Student: The target is a ubiquitin-like domain-containing protein from Pentapetalae.

Target sequence: MAKLKVAGAWVGVLEVELDNWTVPMLRAEVARRSNLGTESINLISAGKVLRDDDGSQKLSQLGLKNNSKVLSSRVAVDEGKSLKAKFLAEEERIARLARLNGLGAEAASLPSSQQGVLGD

Starting minibinder sequence: SKKLKLLIFKRRIKKQKAIIKYLKKKAKGDKELQELVDAVSEANDEAYDIYEKFKKSGDKKIADDLTDFLLKIAIFLINLAIEIKKANQ

Structure prediction before any mutation:
Amino acid sequence: MAKLKVAGAWVGVLEVELDNWTVPMLRAEVARRSNLGTESINLISAGKVLRDDDGSQKLSQLGLKNNSKVLSSRVAVDEGKSLKAKFLAEEERIARLARLNGLGAEAASLPSSQQGVLGD
Amino acid sequence: SKKLKLLIFKRRIKKQKAIIKYLKKKAKGDKELQELVDAVSEANDEAYDIYEKFKKSGDKKIADDLTDFLLKIAIFLINLAIEIKKANQ
């Protein structure tokens, strides 16, 4: 038995069997505890998005260990669309700036400016 | 292009790092919230490792995986910011 520290859609500690549990099993347990449908939950841990298509692999094979942190998030349709749209808009803005600063075939030469301030 | 994607990924990772730094300050005095901020900080550091792999290989699958990973971190950060705001009220 190992402990997973879950945060986000549900906050708590799950006792799991890392060698026997799969991502669908973990997702189902988080969904049950948070009163959300399994389709409404994203899980990330160990540098990965934990997807059901990894479902034949055990949690230990995915790099989870005792006291691993599992980040869960609700997939709200409107929030997800808004954030994805912001990501796409940022990409388009950066591409436009690269074209304006580029000289012909050097459109791949990107501005080296960095924006380190966010949210104030 | 690969150079454009590299810039975008680096800027997004850096923006998320700044948000995490801000949330660390707002989470002071709450050990559970601090642990959550530390966890997402670790995830954002892992995103940088994936970025370096993409930089070396140019593999489109690695870029697609990184895009999805960064999006999921950003969603988590929004949820965490809400929880921290509730705790400070």

Tutor: All the structures and binding effects here are computed predictions, and none is an experimental measurement.

Student: What happens in the first trial, with E46M in the binder's second helix?

Tutor: The modelled interaction gets weaker. In the parent sequence, E46 rests against the target's G47 and hydrogen bonds to its backbone, while the variant has no reliably predicted pose. Methionine has similar reach but lacks the carboxylate, so losing that polar attachment is a plausible cause. E46 stays.

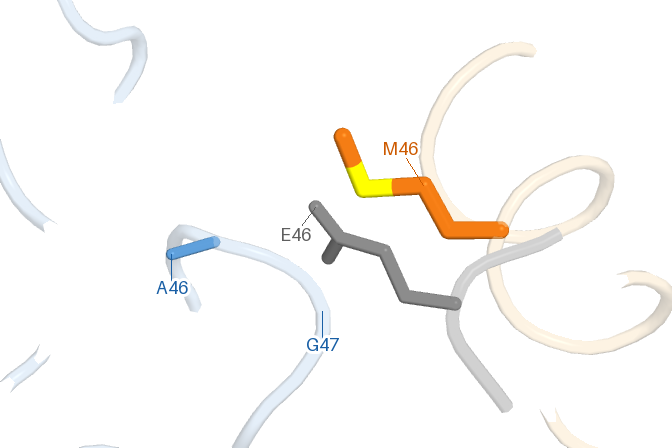
Close-up of E46M near target A46 and G47, with the old side chain in gray, the new one in orange and target residues in blue. Throughout, dashed lines are the polar contacts of just the one model drawn; some don't hold up in repeat predictions, and the text doesn't count them.

Student: How about Q16H in the first helix together with I50L in the second?

Tutor: This pair makes the modelled interaction stronger, and both mutations enter the parent sequence. Binder Q16 only grazes the target's F87, and H16 has no consistent contact. I50 just brushes the target's G47, whereas L50 settles against it. The binder's E46 also picks up target A46, while its R11 loses target I94. Leucine branches farther from the backbone than isoleucine, which may suit the exposed surface of a glycine, but neither mutation is tested alone.

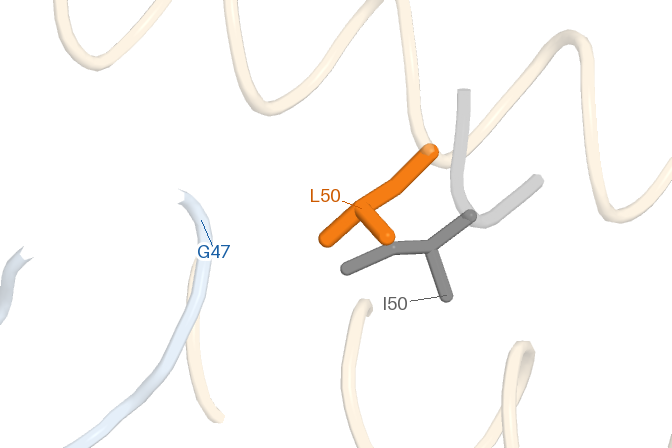
Close-up of I50L beside target G47.

Student: And K14R, in the first helix?

Tutor: The modelled interaction is essentially unchanged. Neither lysine nor arginine keeps a steady contact with the target, and the positive charge is preserved. A contact appears elsewhere, between binder I75 and target V75, without a clear benefit. The parent sequence keeps K14.

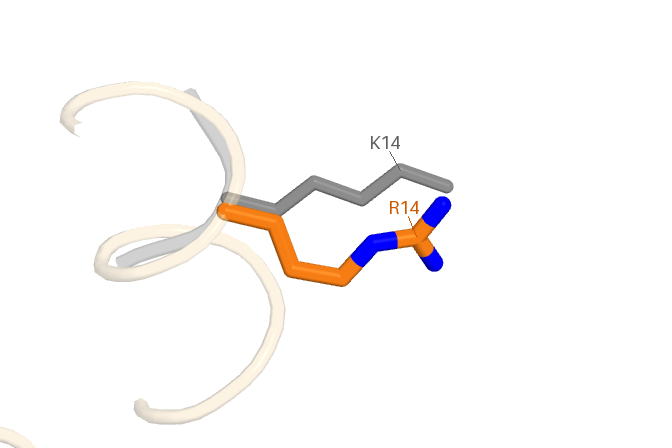
Close-up of K14R, with no target residue near enough to be drawn.

Student: What do L71F and N79Q do in the third helix?

Tutor: They leave the modelled interaction much weaker, and neither is kept. The binder's L71 lies against L83, K84 and F87 on a target helix, and its N79 hydrogen bonds to the backbone of target R74. One mutation enlarges a hydrophobic side chain and the other lengthens a polar one. The variant cannot be placed with confidence, so this trial does not show which is responsible.

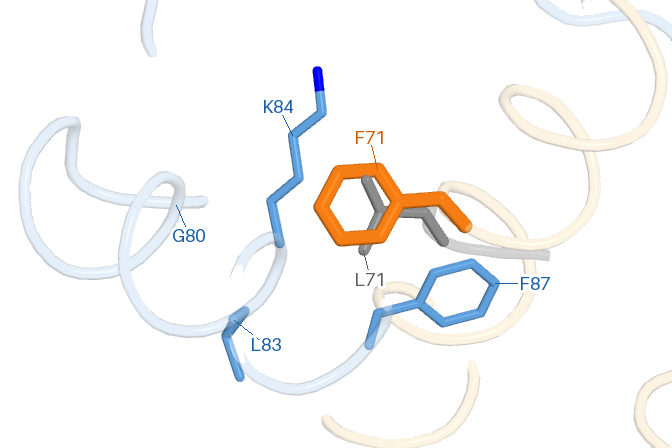
Close-up of L71F among target G80, L83, K84 and F87.

Student: What about K72D, also in the third helix?

Tutor: The modelled interaction weakens sharply, and the pose becomes uncertain. Binder K72 lies across the target's N42, I44 and V49, where the hydrocarbon part of lysine can cover nonpolar strand surface. Aspartate is short and carries its charge near the backbone, so it probably covers that patch poorly. The mutation is dropped.

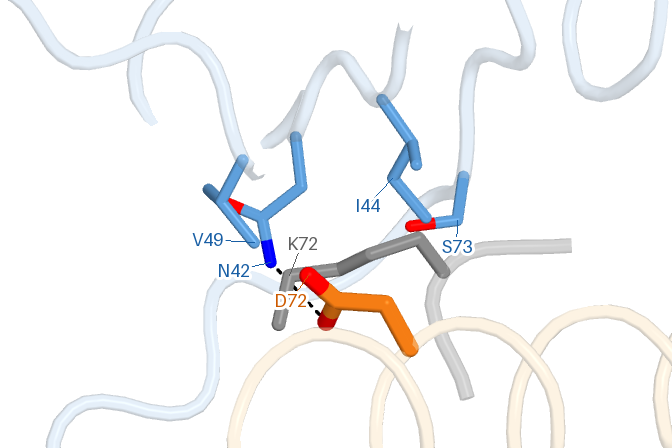
Close-up of K72D near target N42, I44, V49 and S73.

Student: How does I78M fare, farther along that helix?

Tutor: Here the modelled interaction gets weaker, so I78 remains. The isoleucine sits against target L83, while the longer, more flexible methionine only skims target E79, V117 and L118. Meanwhile, binder I75 gains contact with L83. These small rearrangements do not clearly explain the decline.

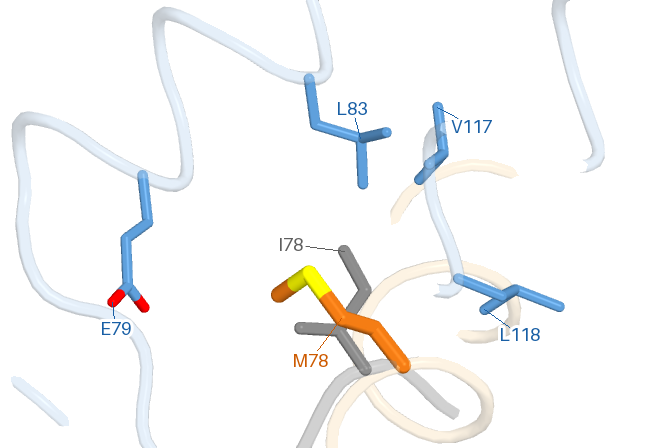
Close-up of I78M with target E79, L83, V117 and L118.

Student: Suppose K15E in the first helix is combined with L71F?

Tutor: The result is a far weaker modelled interaction, and the parent sequence stays as it is. Binder K15 forms a salt bridge with target E90, so glutamate could turn attraction into repulsion. L71F again alters the side chain facing target L83, K84 and F87. With two mutations and no dependable pose, the charge reversal is only a suspect.

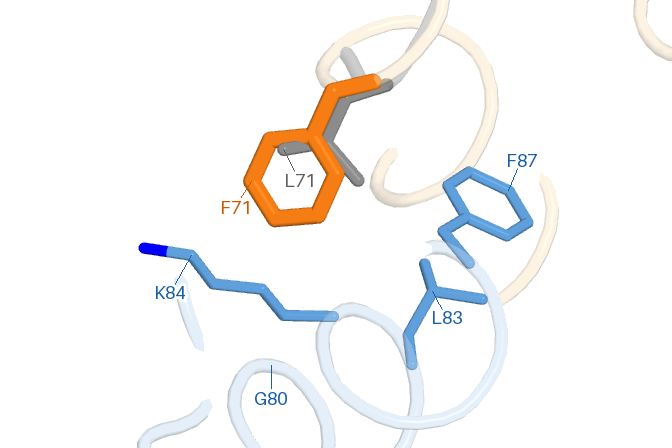
Close-up of L71F next to target G80, L83, K84 and F87.

Student: What does L70F do in the third helix?

Tutor: It weakens the modelled interaction and is set aside. Leucine and phenylalanine both make only glancing contact with target F87, so the ring adds bulk without covering much more of the target. Elsewhere, binder D68 gains close contact with target R51, and binder E46 loses target A46. The contacts offer no firm explanation.

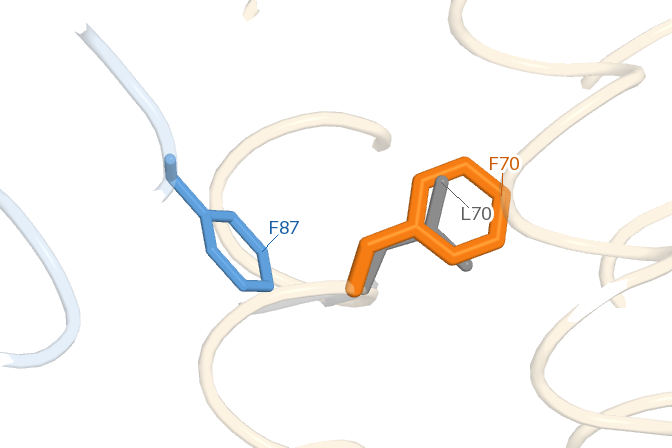
Close-up of L70F near target F87.

Student: And K72R with L77V, both in the third helix?

Tutor: The modelled interaction becomes much weaker, with no trustworthy pose, and both are discarded. Arginine keeps the charge of binder K72 but brings a broad, polar tip toward target N42, I44 and V49. Binder L77 has no lasting target contact, though valine is less favorable in helices and could disturb the binder itself. Either might contribute.

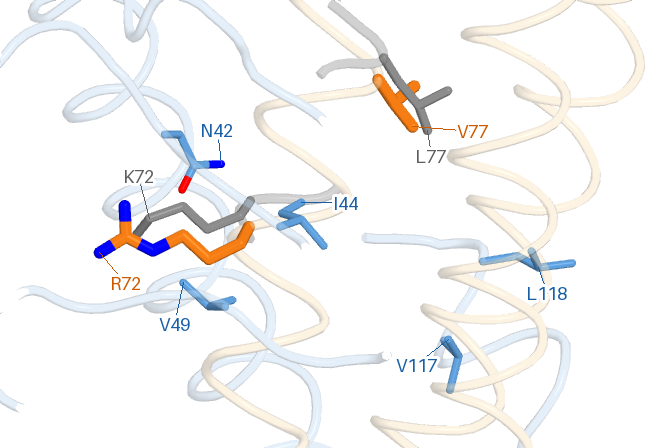
Close-up of K72R and L77V with target N42, I44, V49, V117 and L118.

Student: What happens with L36N in the second helix plus L71F?

Tutor: The modelled interaction gets stronger, and both join the parent sequence. Binder L36 rests on target A7, whereas N36 hydrogen bonds to the backbone of neighboring G8. F71 keeps leucine's partners, target L83, K84 and F87. Binder R11, E32 and I75 also gain contact with target I94, V11 and V75, respectively.

A small amide plausibly suits an exposed loop backbone, but the gain belongs to the pair. Phenylalanine evidently can fit at position 71, so its earlier setbacks may reflect the accompanying mutations.

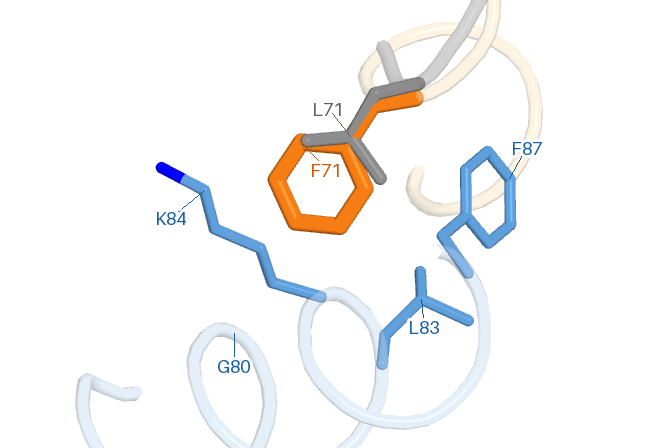
Close-up of L71F facing target G80, L83, K84 and F87.

Student: What does I78M do in this new parent sequence?

Tutor: This time the modelled interaction strengthens, and M78 is carried forward. Once more, isoleucine's contact with target L83 disappears, and methionine only brushes target E79, so the contacts do not account for the gain. The binder now carries N36 and F71, and F71 also touches L83, which might change what position 78 needs to supply. The same mutation can have opposite effects in different backgrounds.

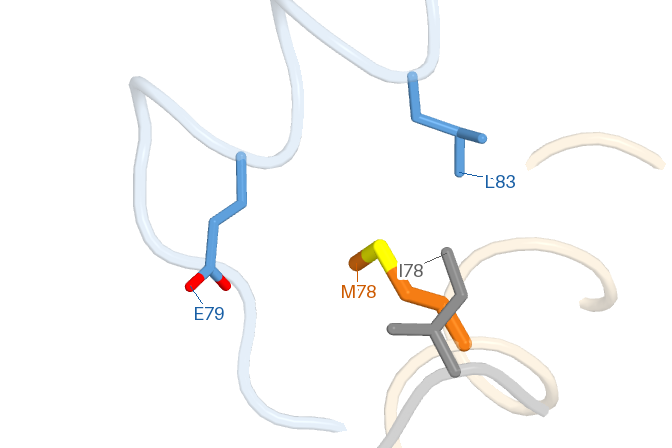
Close-up of I78M beside target E79 and L83.

Student: How about N36M together with D68L in the third helix?

Tutor: Together they make the modelled interaction far weaker, and neither is retained. Binder M36 still touches target G8 but loses asparagine's backbone hydrogen bond. Binder L68 lies against target V49 and R51 but cannot form aspartate's salt bridge with R51. Binder L50 also loses target G47, and binder F76 loses target A7. Nonpolar contact seems a poor substitute for these polar pairings, although the cost cannot be divided between the mutations.

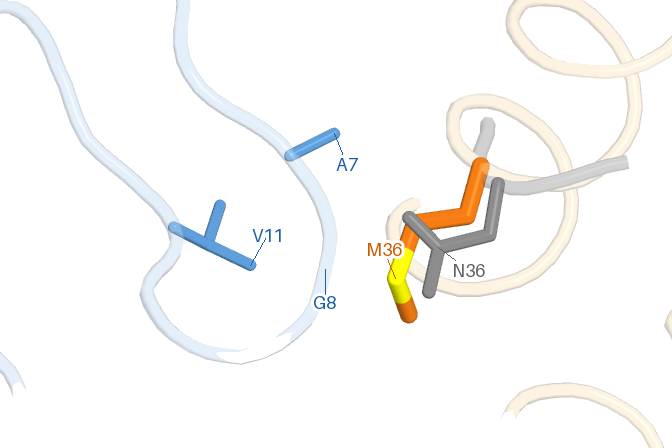
Close-up of N36M near target A7, G8 and V11.

Student: What about S1M, at the binder's N-terminus, with E46S?

Tutor: A large weakening of the modelled interaction follows, and the parent sequence is unchanged. S1 has no regular target contact, while binder E46 touches target A46 and G47 and hydrogen bonds to the G47 backbone. The variant's pose is unreliable, but serine may be too short to maintain that bond. This agrees with E46M, though an effect of S1M cannot be excluded.

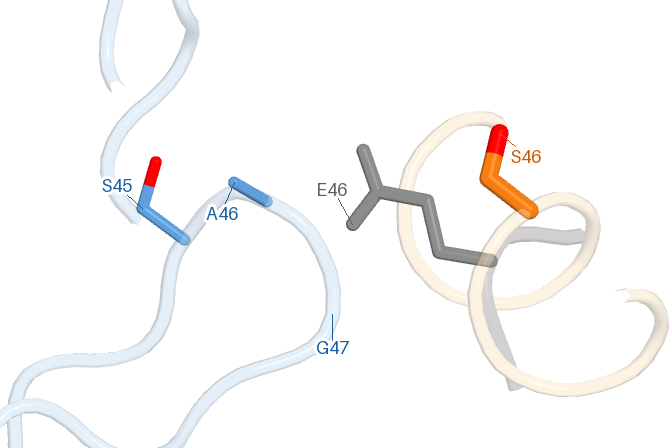
Close-up of E46S near target S45, A46 and G47, with the variant laid onto the earlier design's pose.

Student: And K3L in the first helix with K72Y?

Tutor: With these, the modelled interaction gets stronger, and both are adopted. Binder position 3 has no steady target contact before or after. Y72 meets the same target residues as lysine, N42, I44 and V49, and its ring may cover them better.

The pose also shifts. Binder D68 gains a salt bridge with target K84 but leaves target V49, while binder I75 and M78 reach target S73 and L83, respectively. Binder L7 loses target I94, and binder K15 loses its salt bridge with target E90. Tyrosine is the likelier contributor given its location, but it is not tested alone.

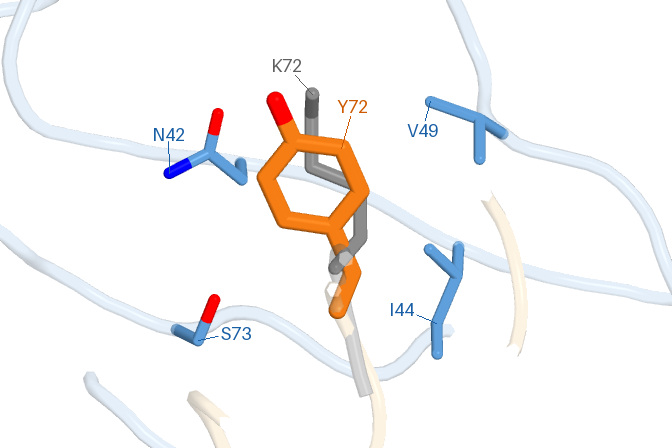
Close-up of K72Y with target N42, I44, V49 and S73.

Student: What does N79H do?

Tutor: The modelled interaction gets weaker, so N79 stays. Histidine preserves asparagine's hydrogen bond to the backbone of target R74 and adds one to target E79, but binder I75 loses contact with target S73. The larger side chain may disturb the neighboring fit enough to outweigh the added bond.

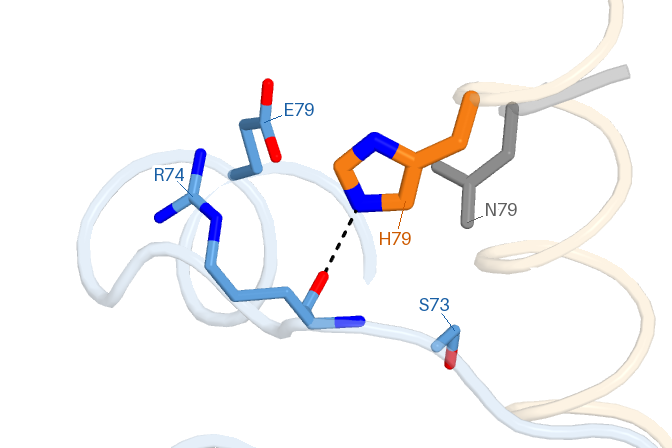
Close-up of N79H near target S73, R74 and E79.

Student: And N79Q by itself?

Tutor: It makes the modelled interaction much weaker and is not kept. Glutamine also bonds to the backbone of target R74, and again binder I75 loses target S73. Its extra methylene may hold the helix at a less suitable distance, though the contacts do not explain the size of the drop. N79Q could therefore account for the earlier decline when it was paired with L71F.

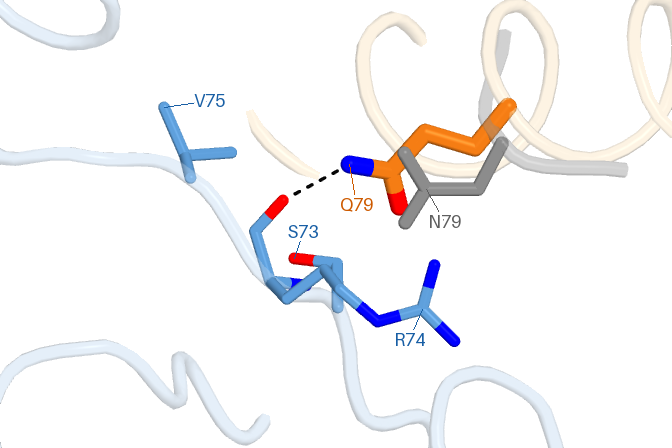
Close-up of N79Q near target S73, R74 and V75.

Student: Which design comes out best overall?

Tutor: The one carrying K3L, Q16H, L36N, I50L, L71F, K72Y and I78M. Its modelled interaction is far stronger than that of the starting design, and its interface is predicted with confidence.

Final sequence: SKLLKLLIFKRRIKKHKAIIKYLKKKAKGDKELQENVDAVSEANDEAYDLYEKFKKSGDKKIADDLTDFLFYIAIFLMNLAIEIKKANQ

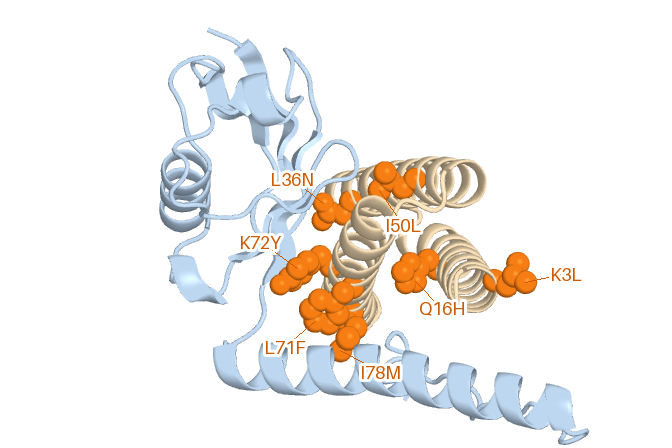
The whole final complex, with the target in pale blue, the binder in pale orange and the side chains that differ from the start as orange spheres.

Student: So what does this target want from a binder?

Tutor: The predictions favor a hydrophobic and aromatic face on the binder's third helix. Binder F69, Y72 and F76 cover the target's strand surface around I44, V49 and L71, while binder F71, I75 and M78 gather around target L83. Methionine at position 78 helps only in the background containing N36 and F71. The first helix adds nonpolar contact through L4 and I8 with target A95 and I94, and the second through L50 with target G47.

Around that face, the predictions favor polar side chains of the right length: binder N36, E46 and N79 for the target backbone at G8, G47 and R74, and an acidic D68 for target R51 and K84. They argue against replacing these with nonpolar residues, shortening E46, enlarging N79, placing aspartate at binder position 72 or adding a ring at binder position 70.